# Fitting a minibinder to a Moraxella acetyltransferase

A phenylalanine sits on a loop of the target, offering its aromatic ring to a binding partner. Nearby are another loop phenylalanine and strands bearing both hydrophobic and charged side chains. The target is the [ribosomal protein bS18]-alanine N-acetyltransferase of Moraxella, possibly just one domain of it. All structures and binding effects here are model predictions, not experimental findings.

Target sequence: MTVFLNFTTPSTLQSSGHLSSISRIECELFNDAWDGLAVHSLLGQFGAGVIICCDDDDKLLGYCIYQIVFETAEILRIGTDSHHQRQGVGSALLYEFIKLCKNKAVQRILLEVRADNISAIRLYERHGFYQIDVRAGYYKDEFETVDALILQKDL

Starting binder: MDKLERLLERFGKKLSSDDKKLLKELKSSNSKFTKELEEFADKVEDSGMDDDEAARAFMAFLRQIYRFR

The two are predicted to dock like this:
């Protein structure tokens, strides 16, 4: 049985004990991983929050970091524990965030995704996101240059 | 226009010089941005936010515009 929790203040996320688990998954998944201080600071911003997904033992399965400013929302990050990928955690987090947005009368959700992240793009498209822009060569390292796609969902 | 001026009077001192520069840049480069800013000012005024919360909301709004511009 999975549980979803939404945190909108830095102190409640910190006292929950999940901030370190988010930082761990960040380091496993992202070259530009956000550490606990970065996530804590982000939740101090207007409209920022984190939805987490946990199992029965309070183990973090995944998280969705977001920001809502009136009718416009942004997904800043979705991460899932590597041992639980392809178990629907990402889809469930996205569904919960979309539900939150509808309850807050959000009219659109925006996000950025690597153009080569096909599985994430397919996930977003299944939830009604579509491409509205592209940032050519946005992700760049020694061996590759990858576009960023801007996706939007209308609510 | 009056709404923008009232908003800036409420929390203009809380905005950094970089934030003010970004606002000026967006106004000059995007004719639709002025309308979006006026609508944002209406929402802040209608919400009853204090100046600190309004400044935080304004900075988040500017960041979103800049990010997706």
């Amino acid at each position: 049985m999975t549980v979803f929790l939404n945190f909108t203040t830095p102190s409640t996320l910190q006292s929950s004990g999940h901030l370190s688990s988010i930082s761990r998954i960040e380091c496993e998944l992202f070259n530009d991983a956000w550490d606990g201080l970065a996530v804590h600071s982000l939740l101090g911003q207007f409209g920022a929050g984190v939805i987490i997904c946990c199992d029965d033992d309070d183990k973090l399965l995944g998280y969705c970091i977001y920001q809502i400013v009136f009718e416009t929302a942004e997904i800043l990050r979705i991460g899932t524990d590597s041992h639980h990928q392809r178990q629907g955690v990402g889809s469930a987090l996205l569904y919960e965030f979309i539900k939150l947005c509808k309850n807050k009368a959000v009219q659109r959700i925006l996000l950025e995704v690597r153009a080569d992240n096909i599985s994430a793009i397919r996930l977003y498209e299944r939830h009604g996101f579509y491409q509205i822009d592209v940032r050519a060569g946005y992700y760049k390292d020694e061996f590759e240059t990858v576009d960023a796609l801007i996706l939007q969902k209308d609510l | 226009m009056d709404k923008l001026e009232r908003l800036l009077e409420r929390f203009g001192k809380k905005l950094s010089s970089d934030d003010k520069k970004l606002l000026k840049e967006l106004k000059s480069s995007n004719s639709k941005f002025t309308k979006e800013l006026e609508e944002f000012a209406d929402k802040v005024e209608d919400s009853g936010m204090d100046d600190d919360e309004a400044a935080r909301a304004f900075m988040a709004f500017l960041r979103q515009i800049y990010r997706f511009r």

This 69-residue minibinder faces the site mainly with helices 3 and 4. Each candidate is built on, and compared with, the baseline, meaning the best design so far.

## The loop phenylalanines and their neighbors

The binder's Arg56, Ala57 and Ala60, all on helix 4, rest against the target's Phe46, and Arg56 also hydrogen-bonds to the backbone of the target's Gly44. What does R56H+A57N+A60L do?

Prediction: Binding is sharply reduced, and the baseline stays. The candidate has no reliable placement on the target. Replacing both alanines with larger residues may crowd the ring, though the arginine's loss could matter too.

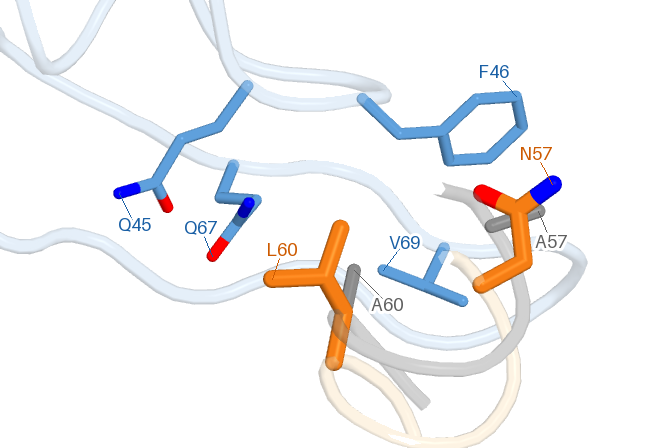
A60L and A57N near the target's Gln45, Phe46, Gln67 and Val69, with old side chains gray, new ones orange and target residues blue. The close-ups each come from a single predicted structure, whose polar contacts are dashed; the text goes by what most predictions agree on, which may be fewer bonds.

The binder's Arg67 forms salt bridges with the target's Glu74 and Glu112 and a backbone hydrogen bond to its Arg135. How does A60K+R67Q fare, changing this arginine and the alanine on the target's Phe46?

Prediction: The pair is expected to reduce affinity greatly and is dropped. No dependable pose emerges. Lysine may be too long and polar for the alanine's place, and glutamine may serve the acidic pair poorly.

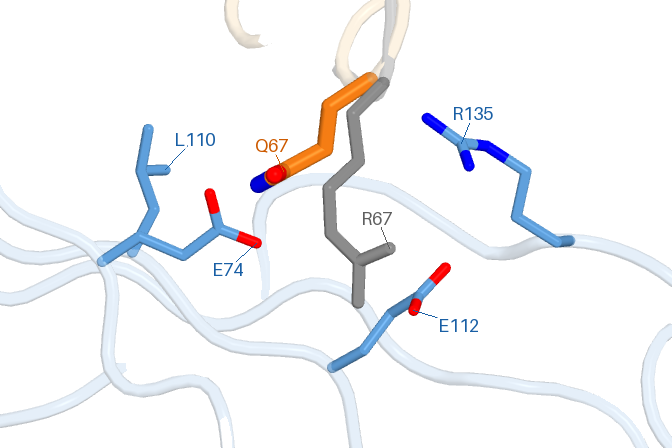
R67Q laid onto the earlier design's pose, with the target's Glu74, Leu110, Glu112 and Arg135.

On helix 3, the binder's Lys43 lies against the target's Phe70 and pairs with its Glu71. On helix 4, Glu53 touches the target's Phe46 and Arg63 grazes its Gln45. What follows from K43Y+E53D+R63P?

Prediction: Binding is reduced, so the baseline holds. The binder's position is again uncertain. Tyrosine cannot keep the salt bridge, and proline tends to disrupt a helix, so either could contribute.

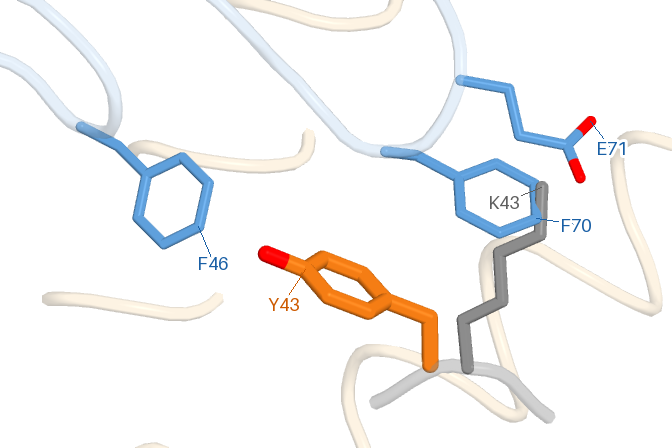
K43Y beside the target's Phe46, Phe70 and Glu71.

A60F+R69Y places aromatic rings at the binder's Ala60, on the target's Phe46, and at its terminal Arg69, which brushes the target's Arg135. How does binding respond?

Prediction: These edits are predicted to diminish binding and are set aside. Phe60 reaches the target's Gln67, Val69, Thr72, Ala73 and Glu74, while Tyr69 finds no steady partner. The binder shifts, separating its Ala57 from the target's Phe46 and its Gln64 from Val69. The larger ring seems to gain contacts by displacing others.

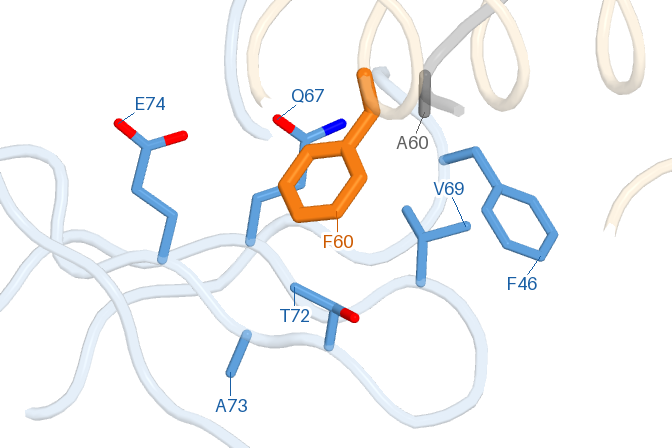
A60F with the target's Phe46, Gln67, Val69, Thr72, Ala73 and Glu74.

## The charged patches and the strand surface

The binder's Met49, in the loop between helices 3 and 4, touches the target's Phe46 and Phe70, while Arg67 bridges the target's Glu74 and Glu112. What is the effect of M49L+R67K?

Prediction: The pair is expected to enhance affinity and becomes the baseline. Leu49 touches only Phe46. Lys67 keeps both salt bridges and the backbone bond, and now lies against Glu112 as well. The binder's Arg69 gains a backbone hydrogen bond to the target's Arg135, despite their like charges, while Ala60 eases off Phe46. Shorter side chains of similar chemistry may seat more comfortably.

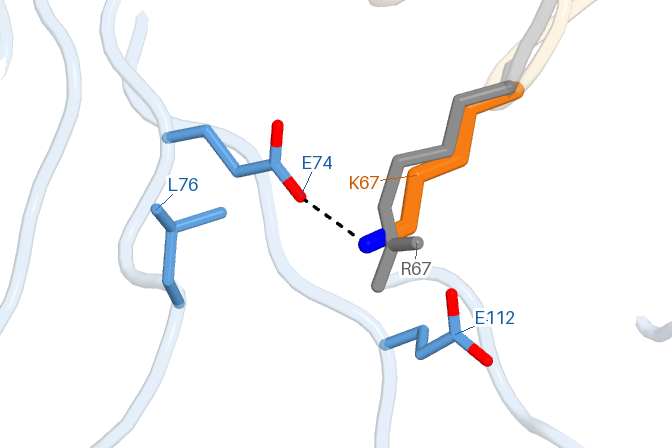
R67K with the target's Glu74, Leu76 and Glu112.

The binder's Asp2, near its N-terminus, and Lys35 and Glu39, on helix 3, have no steady target contacts. What comes of D2T+K35R+E39R?

Prediction: Binding is improved, and all three edits carry forward. Thr2 and Arg35 remain out of contact, and Arg39 sits near the target's like-charged Arg108. These contacts do not explain the gain.

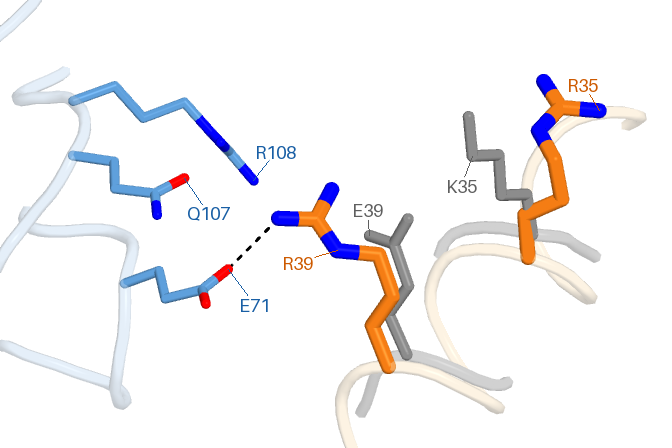
E39R and K35R with the target's Glu71, Gln107 and Arg108.

On helix 2, the binder's Leu22 has no lasting target contact. Its Gln64 rests on the target's Val69 and hydrogen-bonds to the backbone of the target's Gln67. Where does L22Q+Q64I lead?

Prediction: This candidate is predicted to boost binding and takes over as the baseline. Gln22 makes no steady contact, and Ile64 only grazes the target's Gln67, Val69, Thr72, Glu74 and Leu110. However, the binder's Phe40 and Phe61 now settle on Val69, and its Arg39 moves away from Arg108. A nonpolar residue at 64 may help this hydrophobic cluster close.

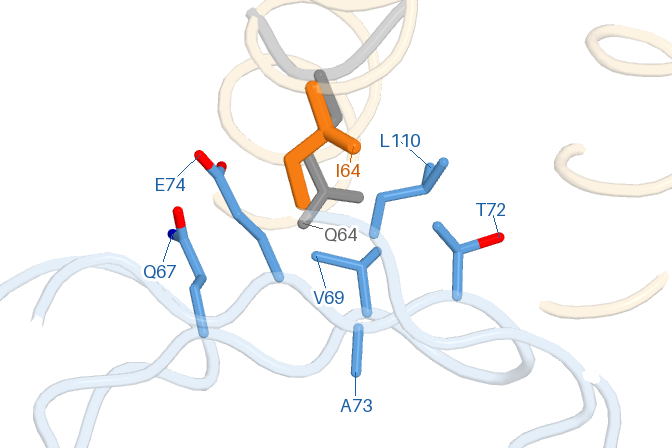
Q64I with the target's Gln67, Val69, Thr72, Ala73, Glu74 and Leu110.

The binder's Val44 touches the target's Phe70, Ala60 skims its Phe46, Gln67 and Val69, and Ile65 barely reaches its Arg108. What happens when V44F+A60V+I65Y enlarges all three?

Prediction: Binding is strongly reduced, and none of the edits is kept. Phe44 still meets Phe70 and Val60 presses on Gln67 and Val69, but Tyr65 has no stable contact. The binder's Phe61 leaves Val69, suggesting that added bulk unsettles the cluster.

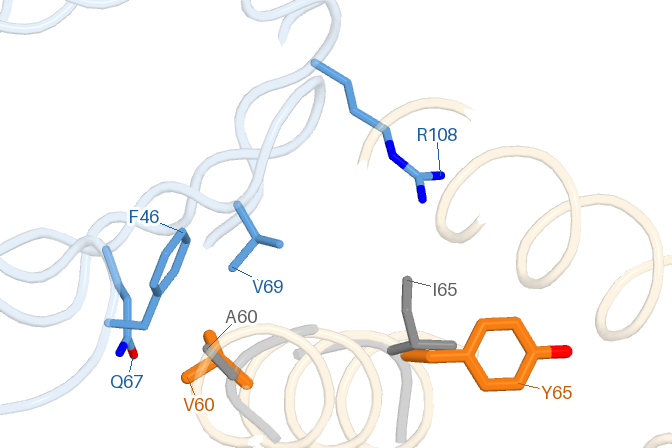
A60V and I65Y with the target's Phe46, Gln67, Val69 and Arg108.

The binder's Phe61 rests on the target's Val69, Phe68 covers its Glu74, Leu110, Leu111 and Ile150, and Arg69 makes a backbone bond to its Arg135. How does F61H+F68V+R69K compare?

Prediction: A large loss of affinity is expected, leaving the baseline in place. His61 hardly touches Val69, and Val68 and Lys69 lose steady contact. The binder's Ile64 moves onto the target's Gln67 and Glu74, but salt bridges from the binder's Glu36 to Arg108 and Arg39 to Glu71 disappear. Giving up both phenylalanines probably removes important hydrophobic packing.

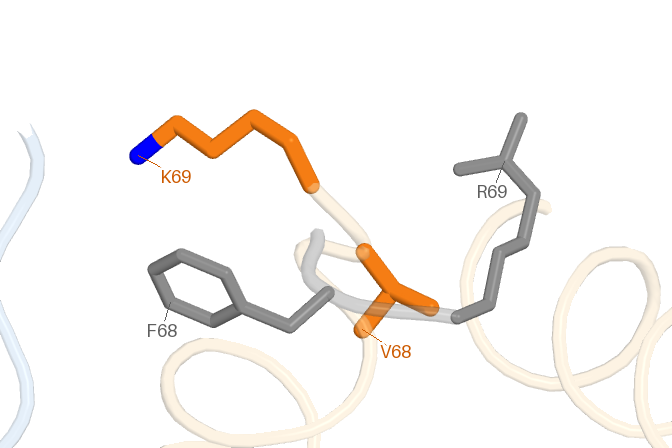
F68V and R69K, with the old binder laid onto the new pose and no target residue close enough to be drawn.

## Along helix 4

The binder's Arg56 and Ala57 both touch the target's Phe46, with Arg56 also bonding to the backbone of its Gly44. What does R56Q+A57M bring?

Prediction: The edits are predicted to diminish binding and are discarded. Gln56 keeps the ring contact but loses the hydrogen bond. Met57 touches both Phe46 and Phe70, and the binder's Ile64 gains Val69, yet helix 3 loses contacts with the target's Val69, Phe70 and Glu71. The longer methionine may wedge that helix away.

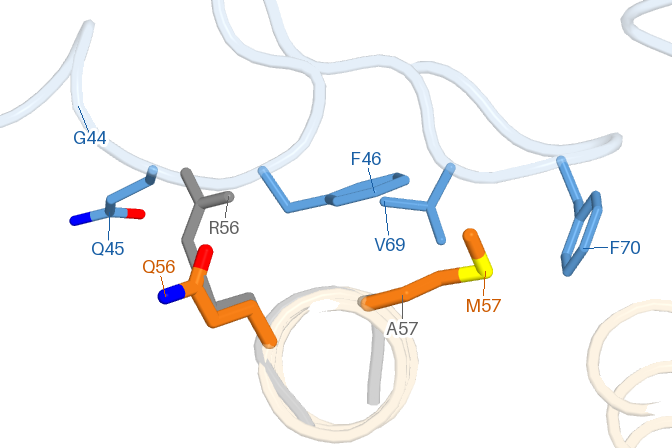
A57M and R56Q with the target's Gly44, Gln45, Phe46, Val69 and Phe70.

A57F+K67H changes that same binder alanine on the target's Phe46, along with the lysine bridging its Glu74 and Glu112. How does this candidate fare?

Prediction: Binding is greatly reduced, and the baseline stands. Phe57 spreads over the target's Phe46, Val69 and Phe70. His67 exchanges the salt bridges for a hydrogen bond to Glu112, keeping the backbone bond to Arg135. The binder's Phe40 leaves Val69 as Ile64 moves onto it, and Lys43 parts from Glu71. Bulk at 57 may again be displacing helix 3.

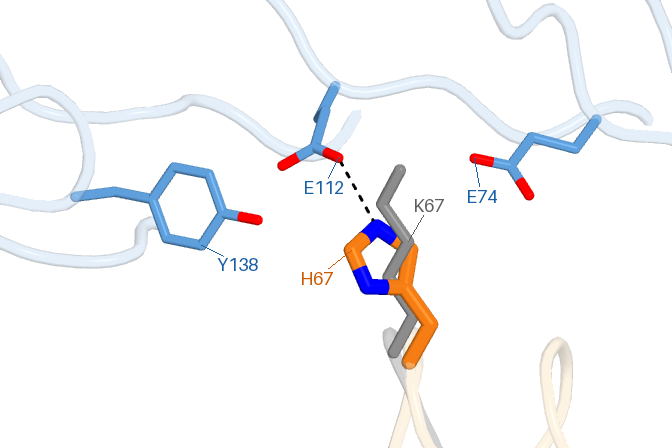
K67H with the target's Glu74, Glu112 and Tyr138.

The binder's Ile65 just reaches the target's Arg108, and Lys67 still pairs with its two glutamates. What is the result of I65L+K67H?

Prediction: This combination is expected to enhance affinity and is the new baseline. Leu65 likewise only grazes Arg108, and His67 bonds to Glu112 and, through the backbone, to Arg135. The contacts offer no clear reason for the gain, although leucine generally suits helices better than isoleucine. Histidine is evidently tolerated here, which points toward Phe57 as the previous candidate's problem.

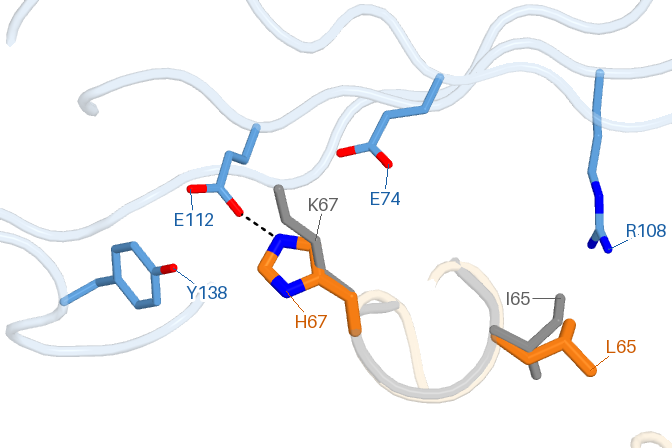
K67H and I65L with the target's Glu74, Arg108, Glu112 and Tyr138.

## Where helices 3 and 4 meet the strands

The binder's Glu36 forms a salt bridge with the target's Arg108, while Ile64 lightly touches the strand surface from its Gln67 to Leu110. What does E36K+I64V do?

Prediction: Binding is reduced by a wide margin, and the edits are dropped. Lys36 has no steady partner, Val64 no longer reaches Leu110, and helix 3 loses contacts with the target's Val69, Phe70 and Glu71. Reversing the charge opposite Arg108 is a plausible cause, though the smaller valine may contribute.

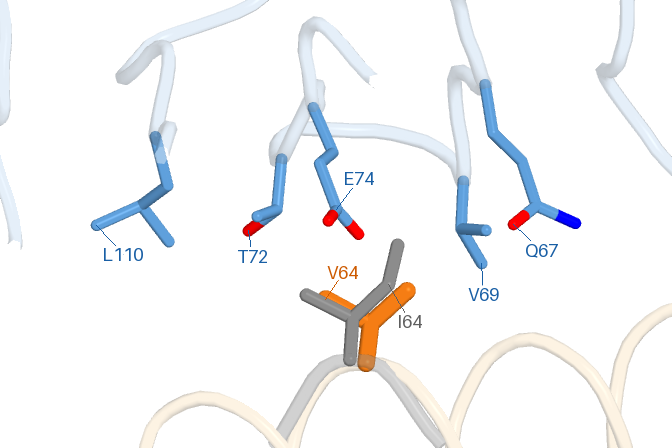
I64V with the target's Gln67, Val69, Thr72, Glu74 and Leu110.

The binder's Phe40 spans the target's Val69 and Phe70. Its Arg63 now hydrogen-bonds to the target's Gln67 and pairs with Glu74. How does F40E+R63A affect binding?

Prediction: The pair is predicted to diminish binding severely and is not retained. Glu40 touches only Phe70 and Ala63 has no steady contact, though the binder's Ala57 gains Phe70. Putting a charge in the hydrophobic cluster and removing the arginine's polar bonds are both likely costs.

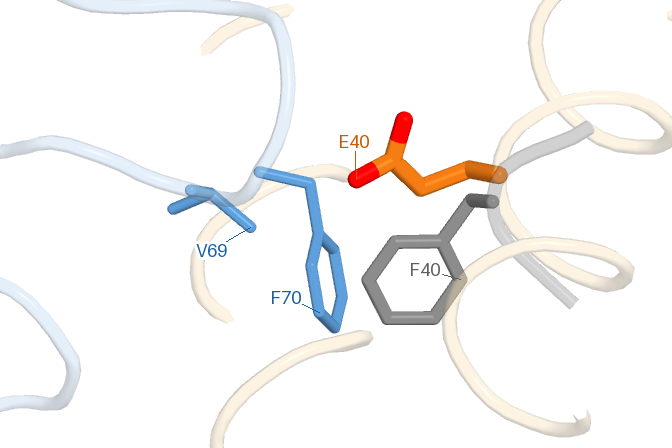
F40E with the target's Val69 and Phe70.

The binder's Lys43 contacts the target's Phe70 and Glu71, and Phe68 covers the patch around its Leu110 and Ile150. What follows when K43W+F68W makes both tryptophan?

Prediction: Binding falls steeply, so the baseline remains. Trp43 touches both loop phenylalanines but gives up the Glu71 salt bridge. Trp68 meets the target's Arg108 and Leu110 and hydrogen-bonds to its Gln152, leaving Ile150. Other contacts around Phe70 reshuffle, and the binder's Arg56 loses its bond to Gly44. The larger rings appear to force a poorer fit.

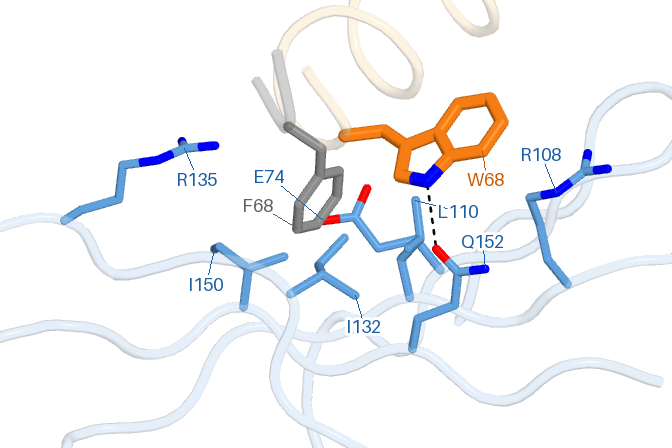
F68W with the target's Glu74, Arg108, Leu110, Ile132, Arg135, Ile150 and Gln152.

On helix 1, the binder's Lys14 has no steady target contact, while His67 bonds to the target's Glu112 and Arg135. What is the effect of K14R+H67K?

Prediction: Binding is essentially unchanged, and the baseline is kept. Arg14 stays out of contact, and Lys67 restores the salt bridges to Glu74 and Glu112. Their benefit may be offset by the cost of drawing charges out of water.

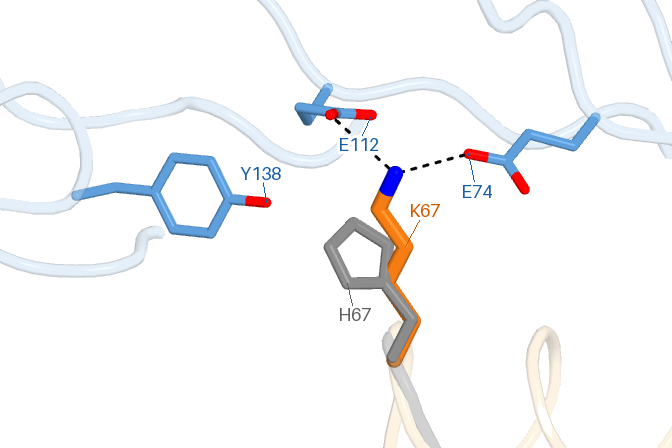
H67K with the target's Glu74, Glu112 and Tyr138.

E36M+F68S replaces the binder glutamate paired with the target's Arg108 and the ring covering its Leu110 patch. How does binding respond?

Prediction: The candidate is expected to reduce affinity and is set aside. Met36 touches Arg108 without a salt bridge, and Ser68 retains only Leu110. The binder's Phe61 and Ile64 pick up the target's Thr72 and Glu74, but its Arg69 loses the bond to Arg135. Both lost charge pairing and lost hydrophobic cover could be responsible.

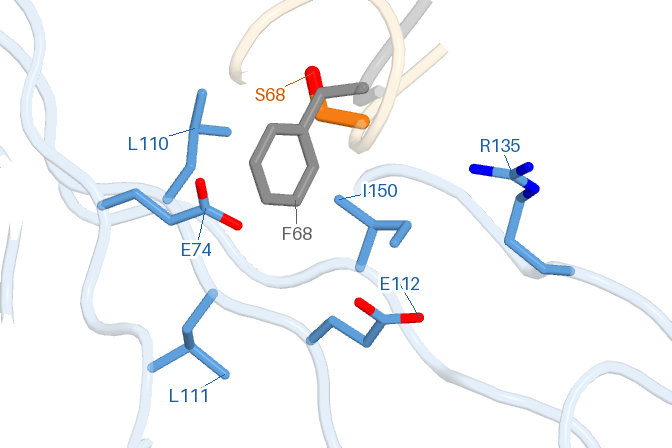
F68S with the target's Glu74, Leu110, Leu111, Glu112, Arg135 and Ile150.

The binder's Ser47, on helix 3, touches the target's Phe70, and His67 bonds to its Glu112 and Arg135. What comes of S47N+H67K?

Prediction: Binding is about the same, and the baseline stays. Asn47 keeps the Phe70 contact, and Lys67 again bridges both glutamates. Lysine and histidine seem roughly interchangeable here, hinting that Leu65 supplied the earlier gain, though it is never tested alone.

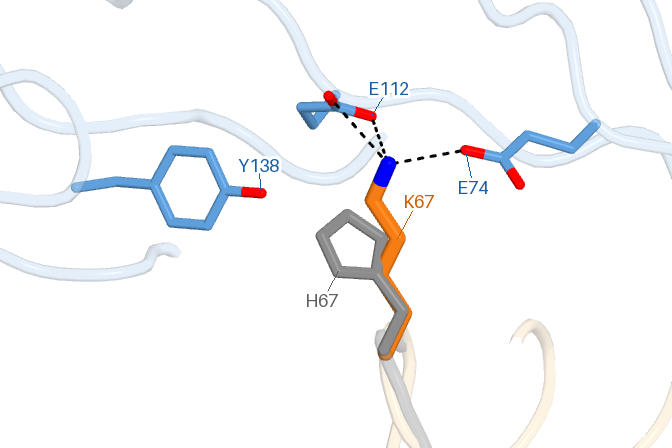
H67K beside the target's Glu74, Glu112 and Tyr138.

## What the site asks of a binder

The best design carries D2T+L22Q+K35R+E39R+M49L+Q64I+I65L+R67H. Its predicted binding is greatly improved over the start, and its interface is modelled with confidence.

Final binder: MTKLERLLERFGKKLSSDDKKQLKELKSSNSKFTRELERFADKVEDSGLDDDEAARAFMAFLRILYHFR

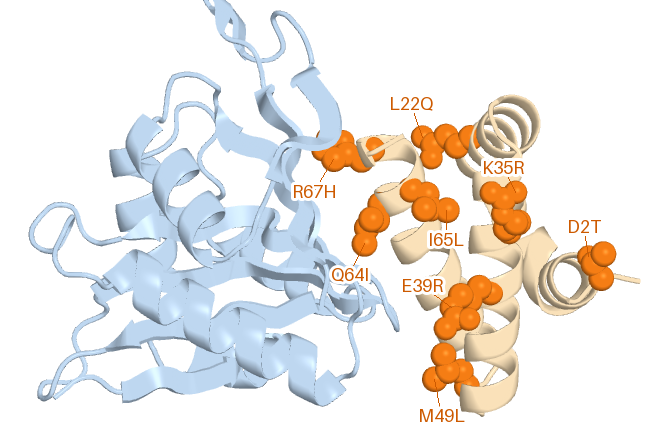
The whole final complex, with the target pale blue, the binder pale orange and side chains that differ from the start as orange spheres.

Every candidate combines edits, so lessons about single positions are inferences. The predictions favor close hydrophobic packing around the target's Phe46, Val69 and Phe70, supplied by the binder's Phe40, Val44, Leu49 and Phe61, with Ile64 alongside. They favor alanine at binder positions 57 and 60, where every candidate with a larger residue fares worse, and phenylalanine at 68 to cover the target's Leu110, Leu111 and Ile150.

Around this core, they favor complementary polar groups: the binder's Glu36 opposite the target's Arg108, Arg39 and Lys43 opposite Glu71, Arg56 reaching the Gly44 backbone, and Arg63 meeting Gln67 and Glu74. Binder position 67 accepts histidine or lysine as a partner for the target's Glu112.

The predictions disfavor a charge at binder position 40, a positive residue at 36, aromatic replacements for Lys43, and either shrinking or enlarging Phe68. Above all, they argue against bulk that wins local contacts while pushing the rest of the binder out of place.